# A nanobody against a Eubacteriales histidine phosphatase family protein

The starting nanobody lays all three CDR loops across helices and neighboring loops of its target, a histidine phosphatase family protein from Eubacteriales.

Target: MKIYFTRHGLTEYNKERRIQGLLDSPLTLEGKEKAKELGARLKDEGIEIIYSSDQKRAMDSAKIINEALKLDIIPDRRLREVSMLSHEGMTWAESVATDPDREDLIMQRPDLFNEGGIYPYRDALEDAIAFIFELIKTNYEKVLVMTHGSKLRVITTVLEGLDLKDTNKVELIKGLSLKIYDYNEGKFKLLHDDEDYDNFV

Starting nanobody: QLQLVETGGGLVKPGGSLRLSCVVSGFEHVLLLMAWVRQAPGKELEWVSSISLIRGKKYYEDSVKGRFTISTDNAKNTLYLQMSSLKPEDTAVYYCARQLLFLGDAPYWGQGTQVTVSS

This is the structural model for those sequences.
């Protein structure tokens, strides 16, 4: 199975450097244009189905890509972004200014980050495992998976056997960049990375 | 340093039962995912079962589902594989591994434990 991973297109909150998590903001015009470009790029790849985060920015990106592909889109809550809990809606600058120890914990030990016993990166890991395990049991040969920046870092730890504590050492792809894995007989192999990374967070 | 020690293998007749144990020691970070893998004579390494230590969710390879049970004892840092209705096809060296739902470059850390199912 070839698994084409991507991240939703650029949103208004991304431009503001504002924490989204489970909140939402609309795709920018640039984000919509890049989604159309990715659709054109993928139309002859033989992709059979689209799995998408059920968050609107992800669904909107997948729908624009699907103008070229004409596939079923399966929304899946397990592909949602990592929650940032009480700081969602702040800018990253406001979040760091409010609680710099919180930011340091997220960056160094995402596996330990919690508020009131809710561990967003552990929850995201559990969801990633469940999604990937179900995906590899299907008969699809080529699939597209639309998700989010931090979520795809968590998914990468599952595919590559990395520790959850190292999630934020994984490169953050730009919106609508591709990472392509091959799954065969219990092994994942990175086939392609666009190497188009975000330089801020 | 992380150390994984597998025990509980042996010779058993078809339809028999065994319980494998894996004692985990020397780890410096939170263990979130543990697995059993096996290698039969002349075959590639095969994933058998995994457990998420976050909520205890269990995963099985299709050929062992309903016959094998993965579990943990959190107080003893021990992973188990309860095997029942054993078949000759289950004959292998069994290894425990960390952070493996799927086979990777280095999925295990022990010598393993031999399970032989012979009529």
């Amino acid at each position: 199975m070839k698994i084409y991973f991507t991240r939703h297109g650029l949103t208004e909150y991304n431009k503001e450097r504002r924490i989204q998590g489970l909140l939402d903001s609309p795709l920018t015009l640039e984000g919509k244009e890049k989604a159309k470009e990715l659709g054109a790029r993928l139309k002859d790849e033989g992709i059979e189905i689209i799995y998408s985060s059920d968050q609107k920015r992800a669904m909107d990106s997948a729908k624009i890509i699907n103008e070229a592909l004409k596939l079923d889109i399966i929304p899946d809550r397990r592909l949602r972004e990592v929650s940032m809990l009480s700081h969602e809606g702040m800018t990253w600058a406001e979040s760091v200014a409010t609680d710099p120890d919180r930011e340091d914990l997220i960056m160094q030990r995402p596996d330990l980050f919690n508020e009131g016993g809710i561990y967003p990166y552990r929850d995201a890991l559990e969801d990633a495992i469940a999604f990937i395990f179900e995906l590899i049991k299907t008969n699809y040969e080529k699939v597209l998976v639309m998700t989010h920046g931090s979520k795809l870092r968590v998914i990468t730890t599952v595919l590559e056997g990395l520790d959850l504590k190292d999630t934020n050492k994984v490169e953050l792809i730009k919106g609508l960049s591709l990472k392509i894995y091959d799954y065969n007989e219990g092994k994942f192999k990175l086939l392609h990375d666009d190497e188009d990374y975000d330089n801020f967070v | 340093q992380l150390q994984l020690v597998e025990t509980g293998g042996g010779l058993v007749k078809p339809g028999g039962s065994l319980r494998l144990s894996c004692v985990v020691s020397g780890f410096e970070h939170v263990l979130l995912l543990m697995a059993w893998v096996r290698q039969a004579p002349g075959k590639e390494l095969e994933w058998v079962s995994s457990i998420s230590l976050i909520r205890g969710k269990k995963y099985y390879e299709d050929s062992v589902k309903g016959r094998f049970t993965i579990s943990t004892d959190n107080a003893k840092n021990t992973l188990y594989l309860q095997m029942s209705s054993l078949k000759p096809e289950d004959t292998a060296v069994y290894y425990c591994a960390r952070q493996l739902l799927f086979l990777g470059d280095a999925p295990y850390w022990g010598q393993g434990t031999q399970v032989t199912v012979s009529s």

Numbering is sequential along each chain, and residues belong to the nanobody unless marked as the target's. The interface centers on hydrophobic target residues Ile129 and Phe133, with salt bridges around the rim. All structures and outcomes here are computed predictions, not measurements. Each mutant is built on the best design so far, called the template.

## Mutant 1

Q: Val30 grazes target Arg109, Asp111, Leu112 and Arg122. True or false: glutamate in place of Val30 weakens predicted binding.

A: False; predicted binding is roughly equal, and the template stays. Glu30 forms a salt bridge with target Arg122, perhaps only repaying the cost of shedding water.

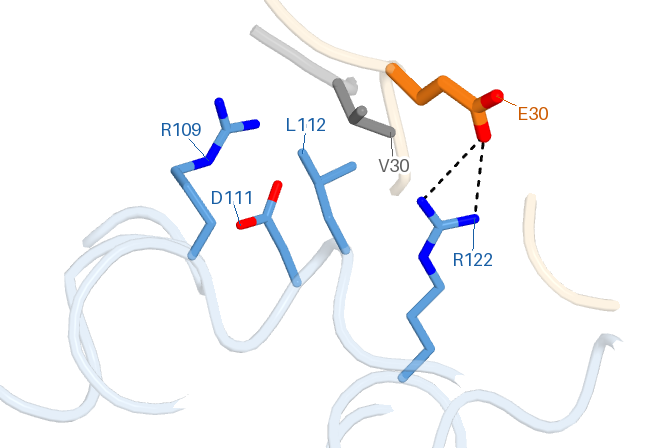
Glutamate (orange) in place of Val30 (gray), with target Arg109, Asp111, Leu112 and Arg122 (blue). Here and below, any dashes link polar atoms that lie close in one sampled model; the description keeps to bonds found in a majority of the models.

## Mutant 2

Q: Which way does binding move with aspartate in place of Glu28 and glycine in place of Leu31, CDR1 residues without lasting target contact?

A: Sharply downward, in the prediction. No reliable pose emerges; glycine may loosen the loop.

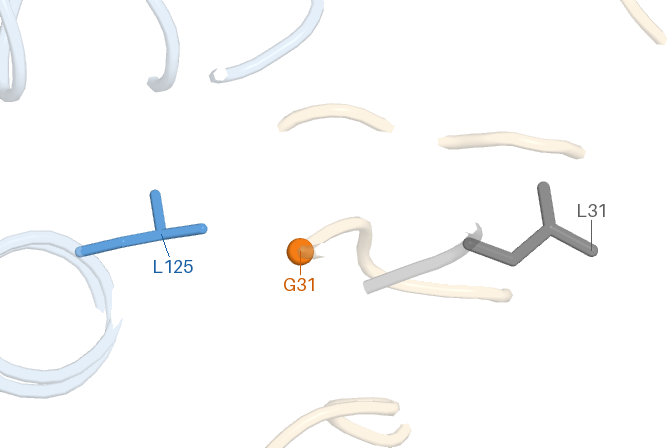
Glycine in place of Leu31, overlaid on the template's pose, with target Leu125.

## Mutant 3

Q: Leu32 rests against target Leu125 and Leu164. A colleague expects poorer binding with tyrosine in place of Leu32 and aspartate in place of the noncontacting Glu28. Do you agree?

A: No, modelled binding is comparable, and neither swap is kept. Tyr32 adds hydrogen bonds to target Asp111 and Arg122 without evident benefit. Asp28, still out of contact, seems tolerated, implicating glycine in mutant 2.

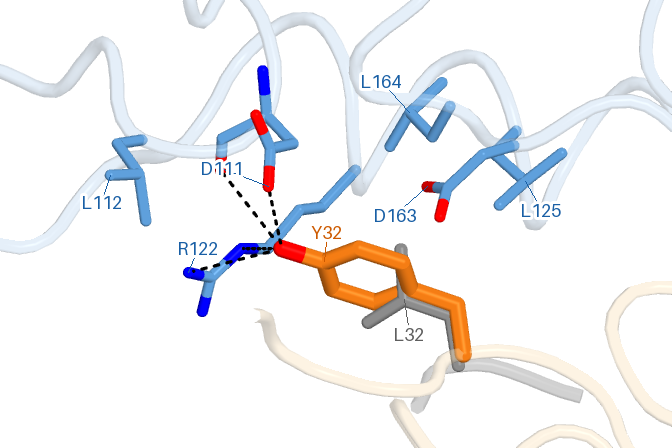
Tyrosine in place of Leu32, with target Asp111, Arg122, Leu125 and Leu164.

## Mutant 4

Q: Ser52 in CDR2 hydrogen-bonds to target Glu126. Would a mutant with arginine in place of Ser52 outcompete the template?

A: No, it is predicted to lose badly, with no dependable pose. Despite its complementary charge, arginine is probably too long to fit against this helix.

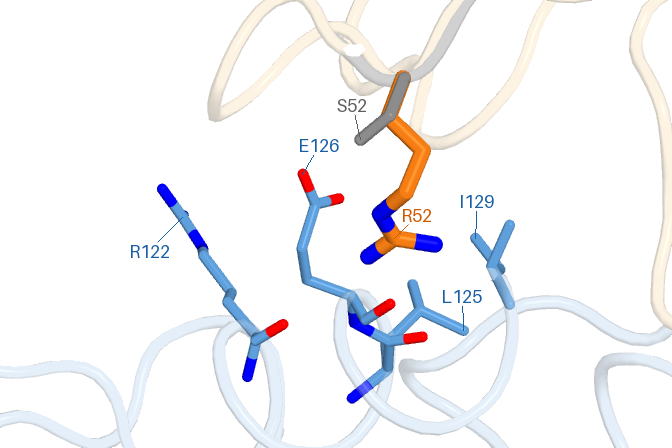
Arginine in place of Ser52, overlaid on the template's pose, with target Glu126 and Ile129.

## Mutant 5

Q: This mutant has aspartate in place of Glu28, threonine in place of Ser52, methionine in place of Leu101 and leucine in place of Phe102. In CDR3, Leu101 touches target Ile129 and Phe133, and Phe102 touches target Ile132, Phe133, Ile136 and Phe188. True or false: predicted binding weakens.

A: False; predicted binding tightens, and this becomes the template. The pose shifts: Met101 meets target Phe133, Ile136 and Phe188, Leu102 skims target residues 186–188, and Gln99 leaves target Asp163. Thr52 keeps the hydrogen bond to target Glu126 and adds packing against target Ile129, while Asp28 brushes target Arg109. Hydrophobic fit may improve, but no single swap can be credited.

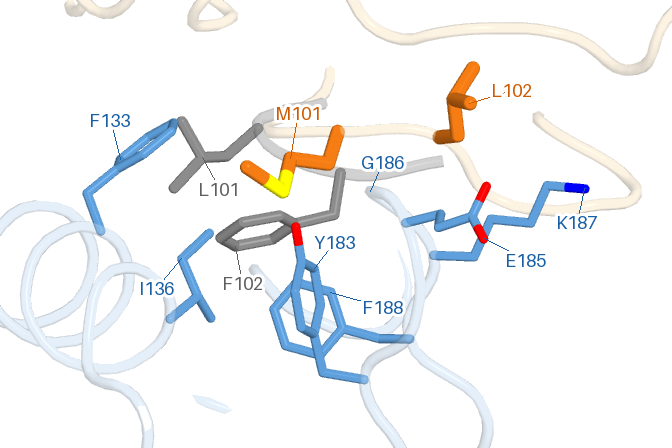
Methionine in place of Leu101 and leucine in place of Phe102, with the old binder overlaid on the new pose, beside target Phe133, Ile136 and Phe188.

## Mutant 6

Q: Leu32 now touches target Arg122, Leu125 and Leu164, and Leu33 touches target Ile129. Where does binding go with tyrosine in place of Leu32 and valine in place of Leu33?

A: Upward, as computed, and both swaps carry forward. Tyr32 keeps the packing and hydrogen-bonds to target Asp111, while Val33 scarcely reaches target Ile129. Since tyrosine brought no gain in mutant 3, the smaller neighbor or the shifted pose may matter.

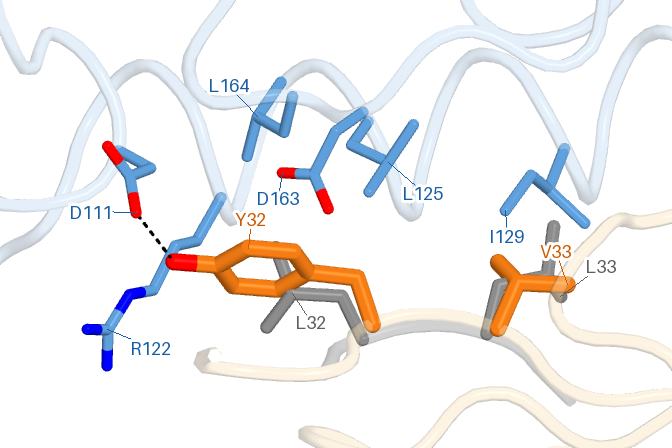
Tyrosine in place of Leu32 and valine in place of Leu33, with target Asp111, Leu125 and Ile129.

## Mutant 7

Q: Tyr32 spans target Asp111, Arg122, Leu125 and Leu164; Leu103 lies against target Glu160 and Gly161. Do aspartate in place of Tyr32 and arginine in place of Leu103 impair binding, as a colleague suspects?

A: Yes, predicted binding is far poorer. Asp32 retains only target Leu125, while Arg103 hydrogen-bonds to the backbone of target Glu160. Losing the ring and bringing negative charge near target Asp111 are plausible causes.

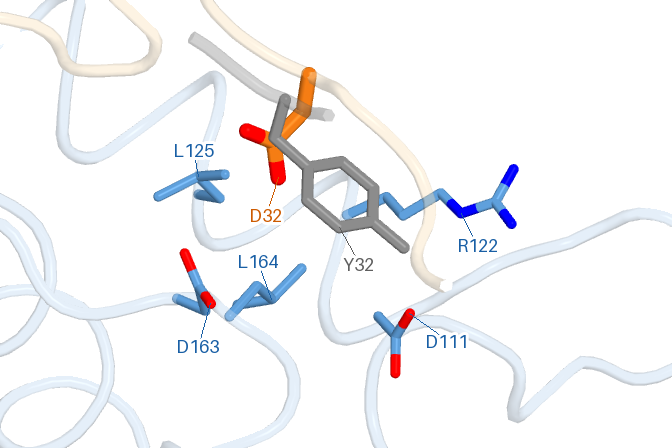
Aspartate in place of Tyr32, with target Asp111, Arg122 and Leu125.

## Mutant 8

Q: Ser50 brushes target Phe133, and Tyr59 covers target Ile129 and Phe133. Would glycine in place of Ser50 and leucine in place of Tyr59 beat the template?

A: No, the mutant is expected to lose heavily. Gly50 makes no lasting contact, and Leu59 keeps only target Phe133. Thinner cover of the hydrophobic patch probably outweighs new contacts from Ile54 and Lys57.

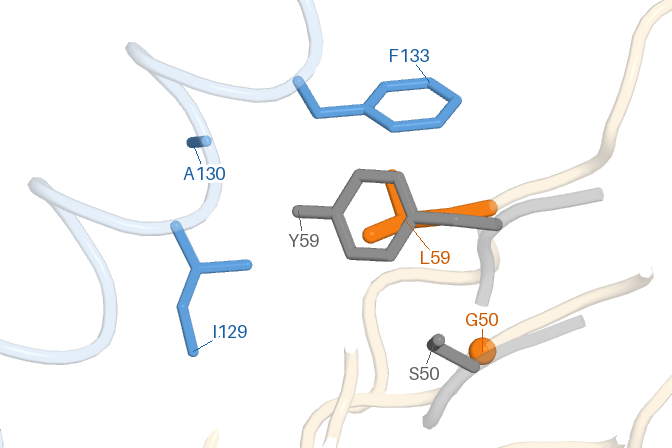
Glycine in place of Ser50 and leucine in place of Tyr59, with target Ile129 and Phe133.

## Mutant 9

Q: Take glycine in place of Arg55, phenylalanine in place of Leu100, isoleucine in place of Met101 and serine in place of the noncontacting Ala106. Arg55 pairs with target Asp123 and Asp127; Leu100 touches target Ile129, Phe133 and Val158; Met101 touches target Phe133, Ile136 and Gly186. True or false: predicted binding falls.

A: False; it is modelled as roughly equal, so the template stands. Gly55 loses the salt bridges, Phe100 keeps leucine's partners, and Ile101 touches target Gly186 and Phe188. Gains and losses may cancel.

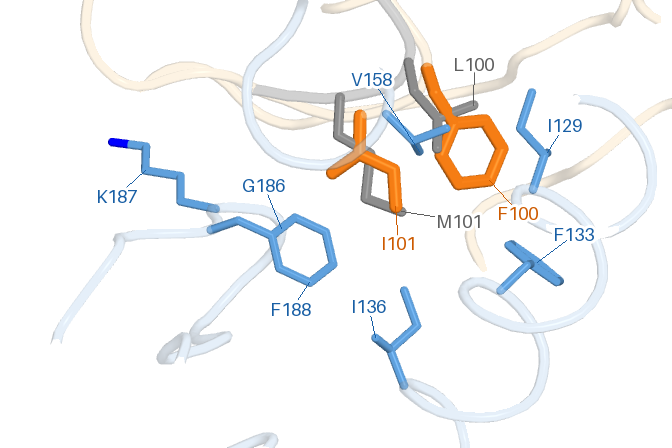
Phenylalanine in place of Leu100 and isoleucine in place of Met101, with target Phe133, Val158 and Phe188.

## Mutant 10

Q: Leu53 just reaches target Glu126. Which direction does binding move with tryptophan in place of Leu53?

A: Steeply downward, by prediction. Trp53 has no persistent target contact, so the contacts leave this unexplained.

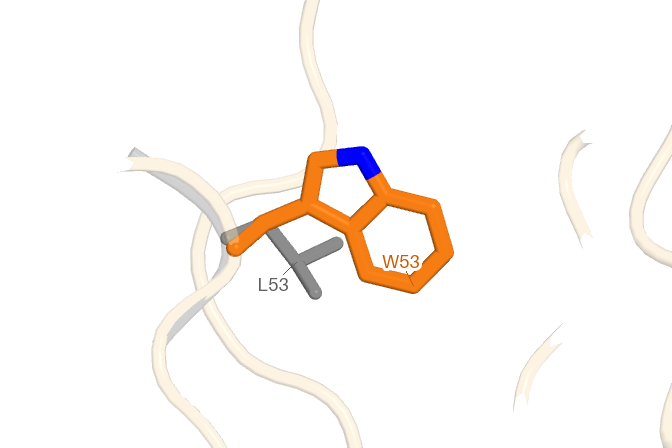
Tryptophan in place of Leu53, with no target residue near enough to draw.

## Mutant 11

Q: Consider serine in place of Val30, glycine in place of Arg55, phenylalanine in place of Met101 and proline in place of Leu102. Val30 grazes the target, Arg55 and Met101 hold the contacts described before, and Leu102 bonds backbone to backbone with target Gly186. A colleague expects weaker binding. Do you?

A: Yes, computed binding is much weaker. In a shifted pose, Ser30 meets target Lys165 and Phe101 packs broadly, but the salt bridges at 55 and the backbone bond at 102 disappear. Proline's lack of an amide hydrogen may contribute.

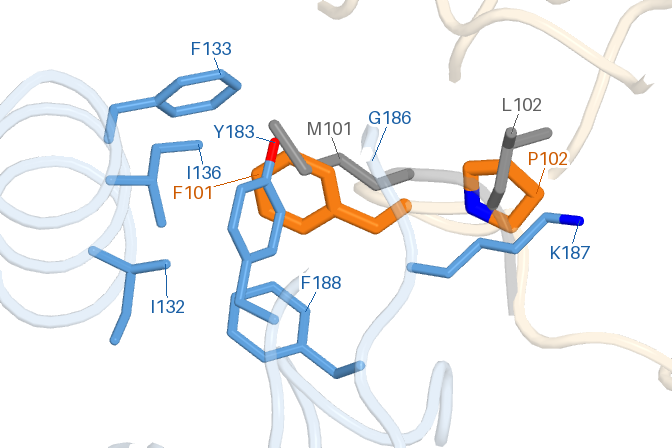
Phenylalanine in place of Met101 and proline in place of Leu102, with target Phe133, Gly186 and Phe188.

## Mutant 12

Q: Arg98 forms a salt bridge with target Asp163, and Leu100 sits on the hydrophobic patch. Would asparagine in place of Arg98 and methionine in place of Leu100 outcompete the template?

A: No, this mutant is predicted to trail far behind, without a credible pose. Losing the charge pair is a plausible cause, though methionine may share the blame.

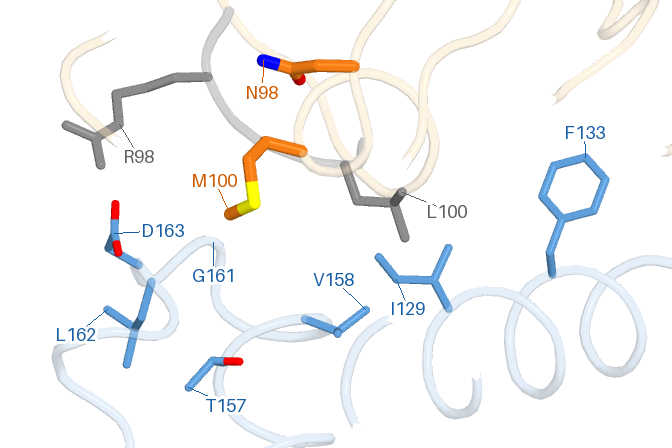
Asparagine in place of Arg98 and methionine in place of Leu100, with target Phe133, Val158 and Asp163.

## Mutant 13

Q: Arg55 engages target Asp123, Glu126 and Asp127. True or false: tyrosine in place of Arg55 loosens predicted binding.

A: True, predicted binding drops greatly. Tyr55 hydrogen-bonds to target Asp123 and leans on target Glu126, but forms no salt bridges. This acidic stretch probably prefers a cation; other swaps may have offset that loss in mutant 9.

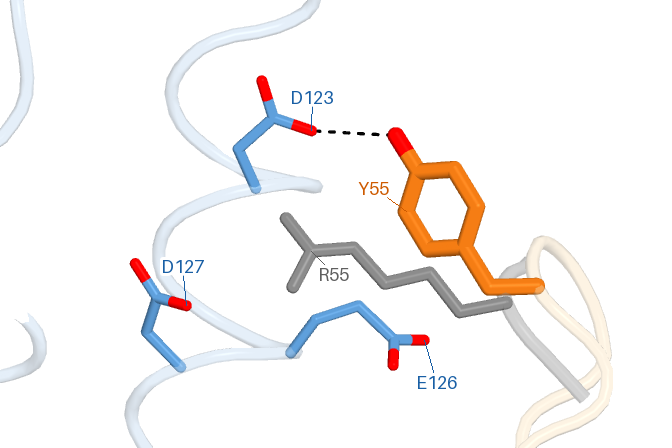
Tyrosine in place of Arg55, with target Asp123, Glu126 and Asp127.

## Mutant 14

Q: Tyr59 and Leu100 cover the hydrophobic patch, while Lys57 brushes target Glu126 and Gly104 brushes target Lys187. How does binding move with arginine in place of Lys57, asparagine in place of Tyr59, isoleucine in place of Leu100 and serine in place of Gly104?

A: Far downward, as modelled, with no trustworthy pose. As in mutant 8, removing the Tyr59 ring is a suspect, though not isolated.

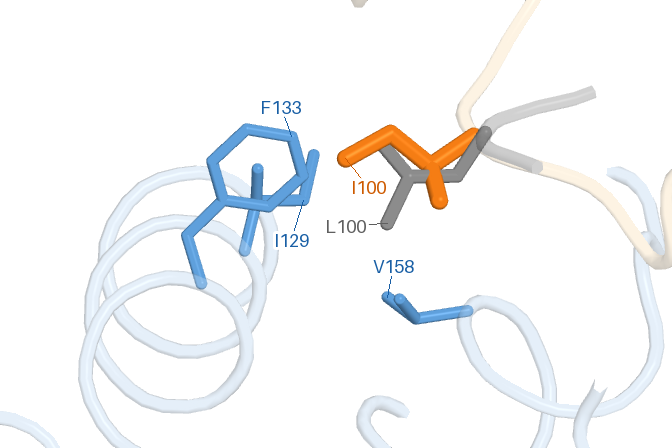
Isoleucine in place of Leu100, with target Ile129, Phe133 and Val158.

## Mutant 15

Q: Try aspartate in place of Leu53, leucine in place of Ile54, isoleucine in place of Arg98 and histidine in place of Leu102. The old residues meet target Glu126, Arg122, Asp163 and Gly186, respectively. A colleague anticipates poorer binding. What is your opinion?

A: The prediction agrees, by a wide margin, and no pose is convincing. Aspartate near an acidic helix and the loss of Arg98's charge could both hurt.

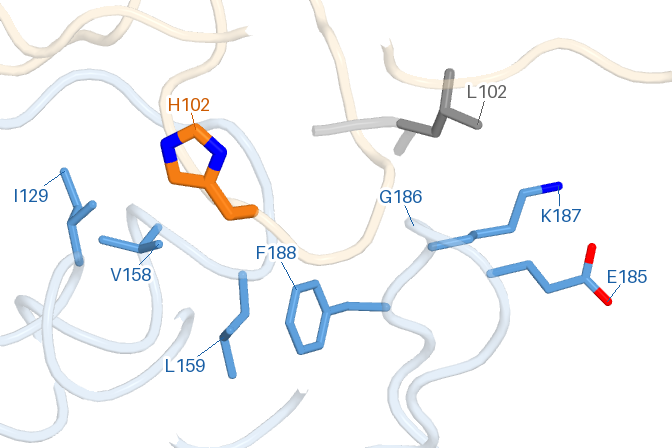
Histidine in place of Leu102, overlaid on the template's pose, with target Gly186, Lys187 and Phe188.

## Mutant 16

Q: Leu100 contacts target Ile129, Phe133 and Val158. Would phenylalanine in place of Leu100, alone, outcompete the template?

A: Yes, it is predicted to, and the swap is kept. Phe100 has the same partners and probably fills the space better. Val33 now packs against target Ile129, Asp62 regains a salt bridge with target Lys137, and Arg98 bonds to the backbone of target Gly161. This gain may have masked losses in mutant 9.

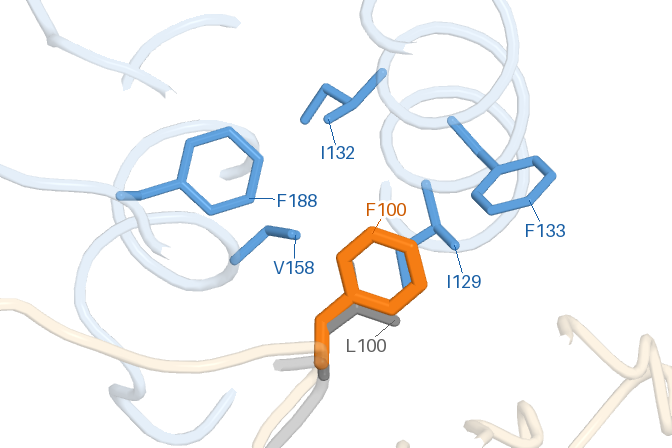
Phenylalanine in place of Leu100, with target Ile129, Phe133 and Val158.

## What this target wants

Mutant 16 is the best design overall, predicted to bind far better than the start. It carries Asp28, Tyr32, Val33, Thr52, Phe100, Met101 and Leu102.

Final nanobody: QLQLVETGGGLVKPGGSLRLSCVVSGFDHVLYVMAWVRQAPGKELEWVSSITLIRGKKYYEDSVKGRFTISTDNAKNTLYLQMSSLKPEDTAVYYCARQFMLLGDAPYWGQGTQVTVSS

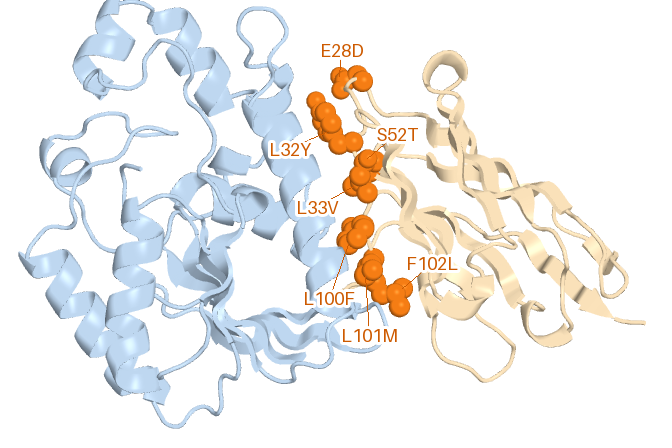
The final complex, with the target pale blue, the nanobody pale orange and changed side chains as orange spheres.

The predictions favor hydrophobic cover around target Ile129 and Phe133, from aromatic rings at 47, 59 and 100 and methionine at 101. At the rim, they favor arginines at 55 and 98 facing target aspartates, tyrosine at 32 alongside valine at 33, and a small hydroxyl side chain at 52 for target Glu126. Positions 102 and 104 supply backbone hydrogen bonds along target residues 186–188.

They disfavor arginine at 52, tryptophan at 53 and tyrosine at 55. With less certainty, because the swaps came in groups, they also argue against glycine at 31, aspartate at 32, proline at 102, and giving up Tyr59 or Arg98.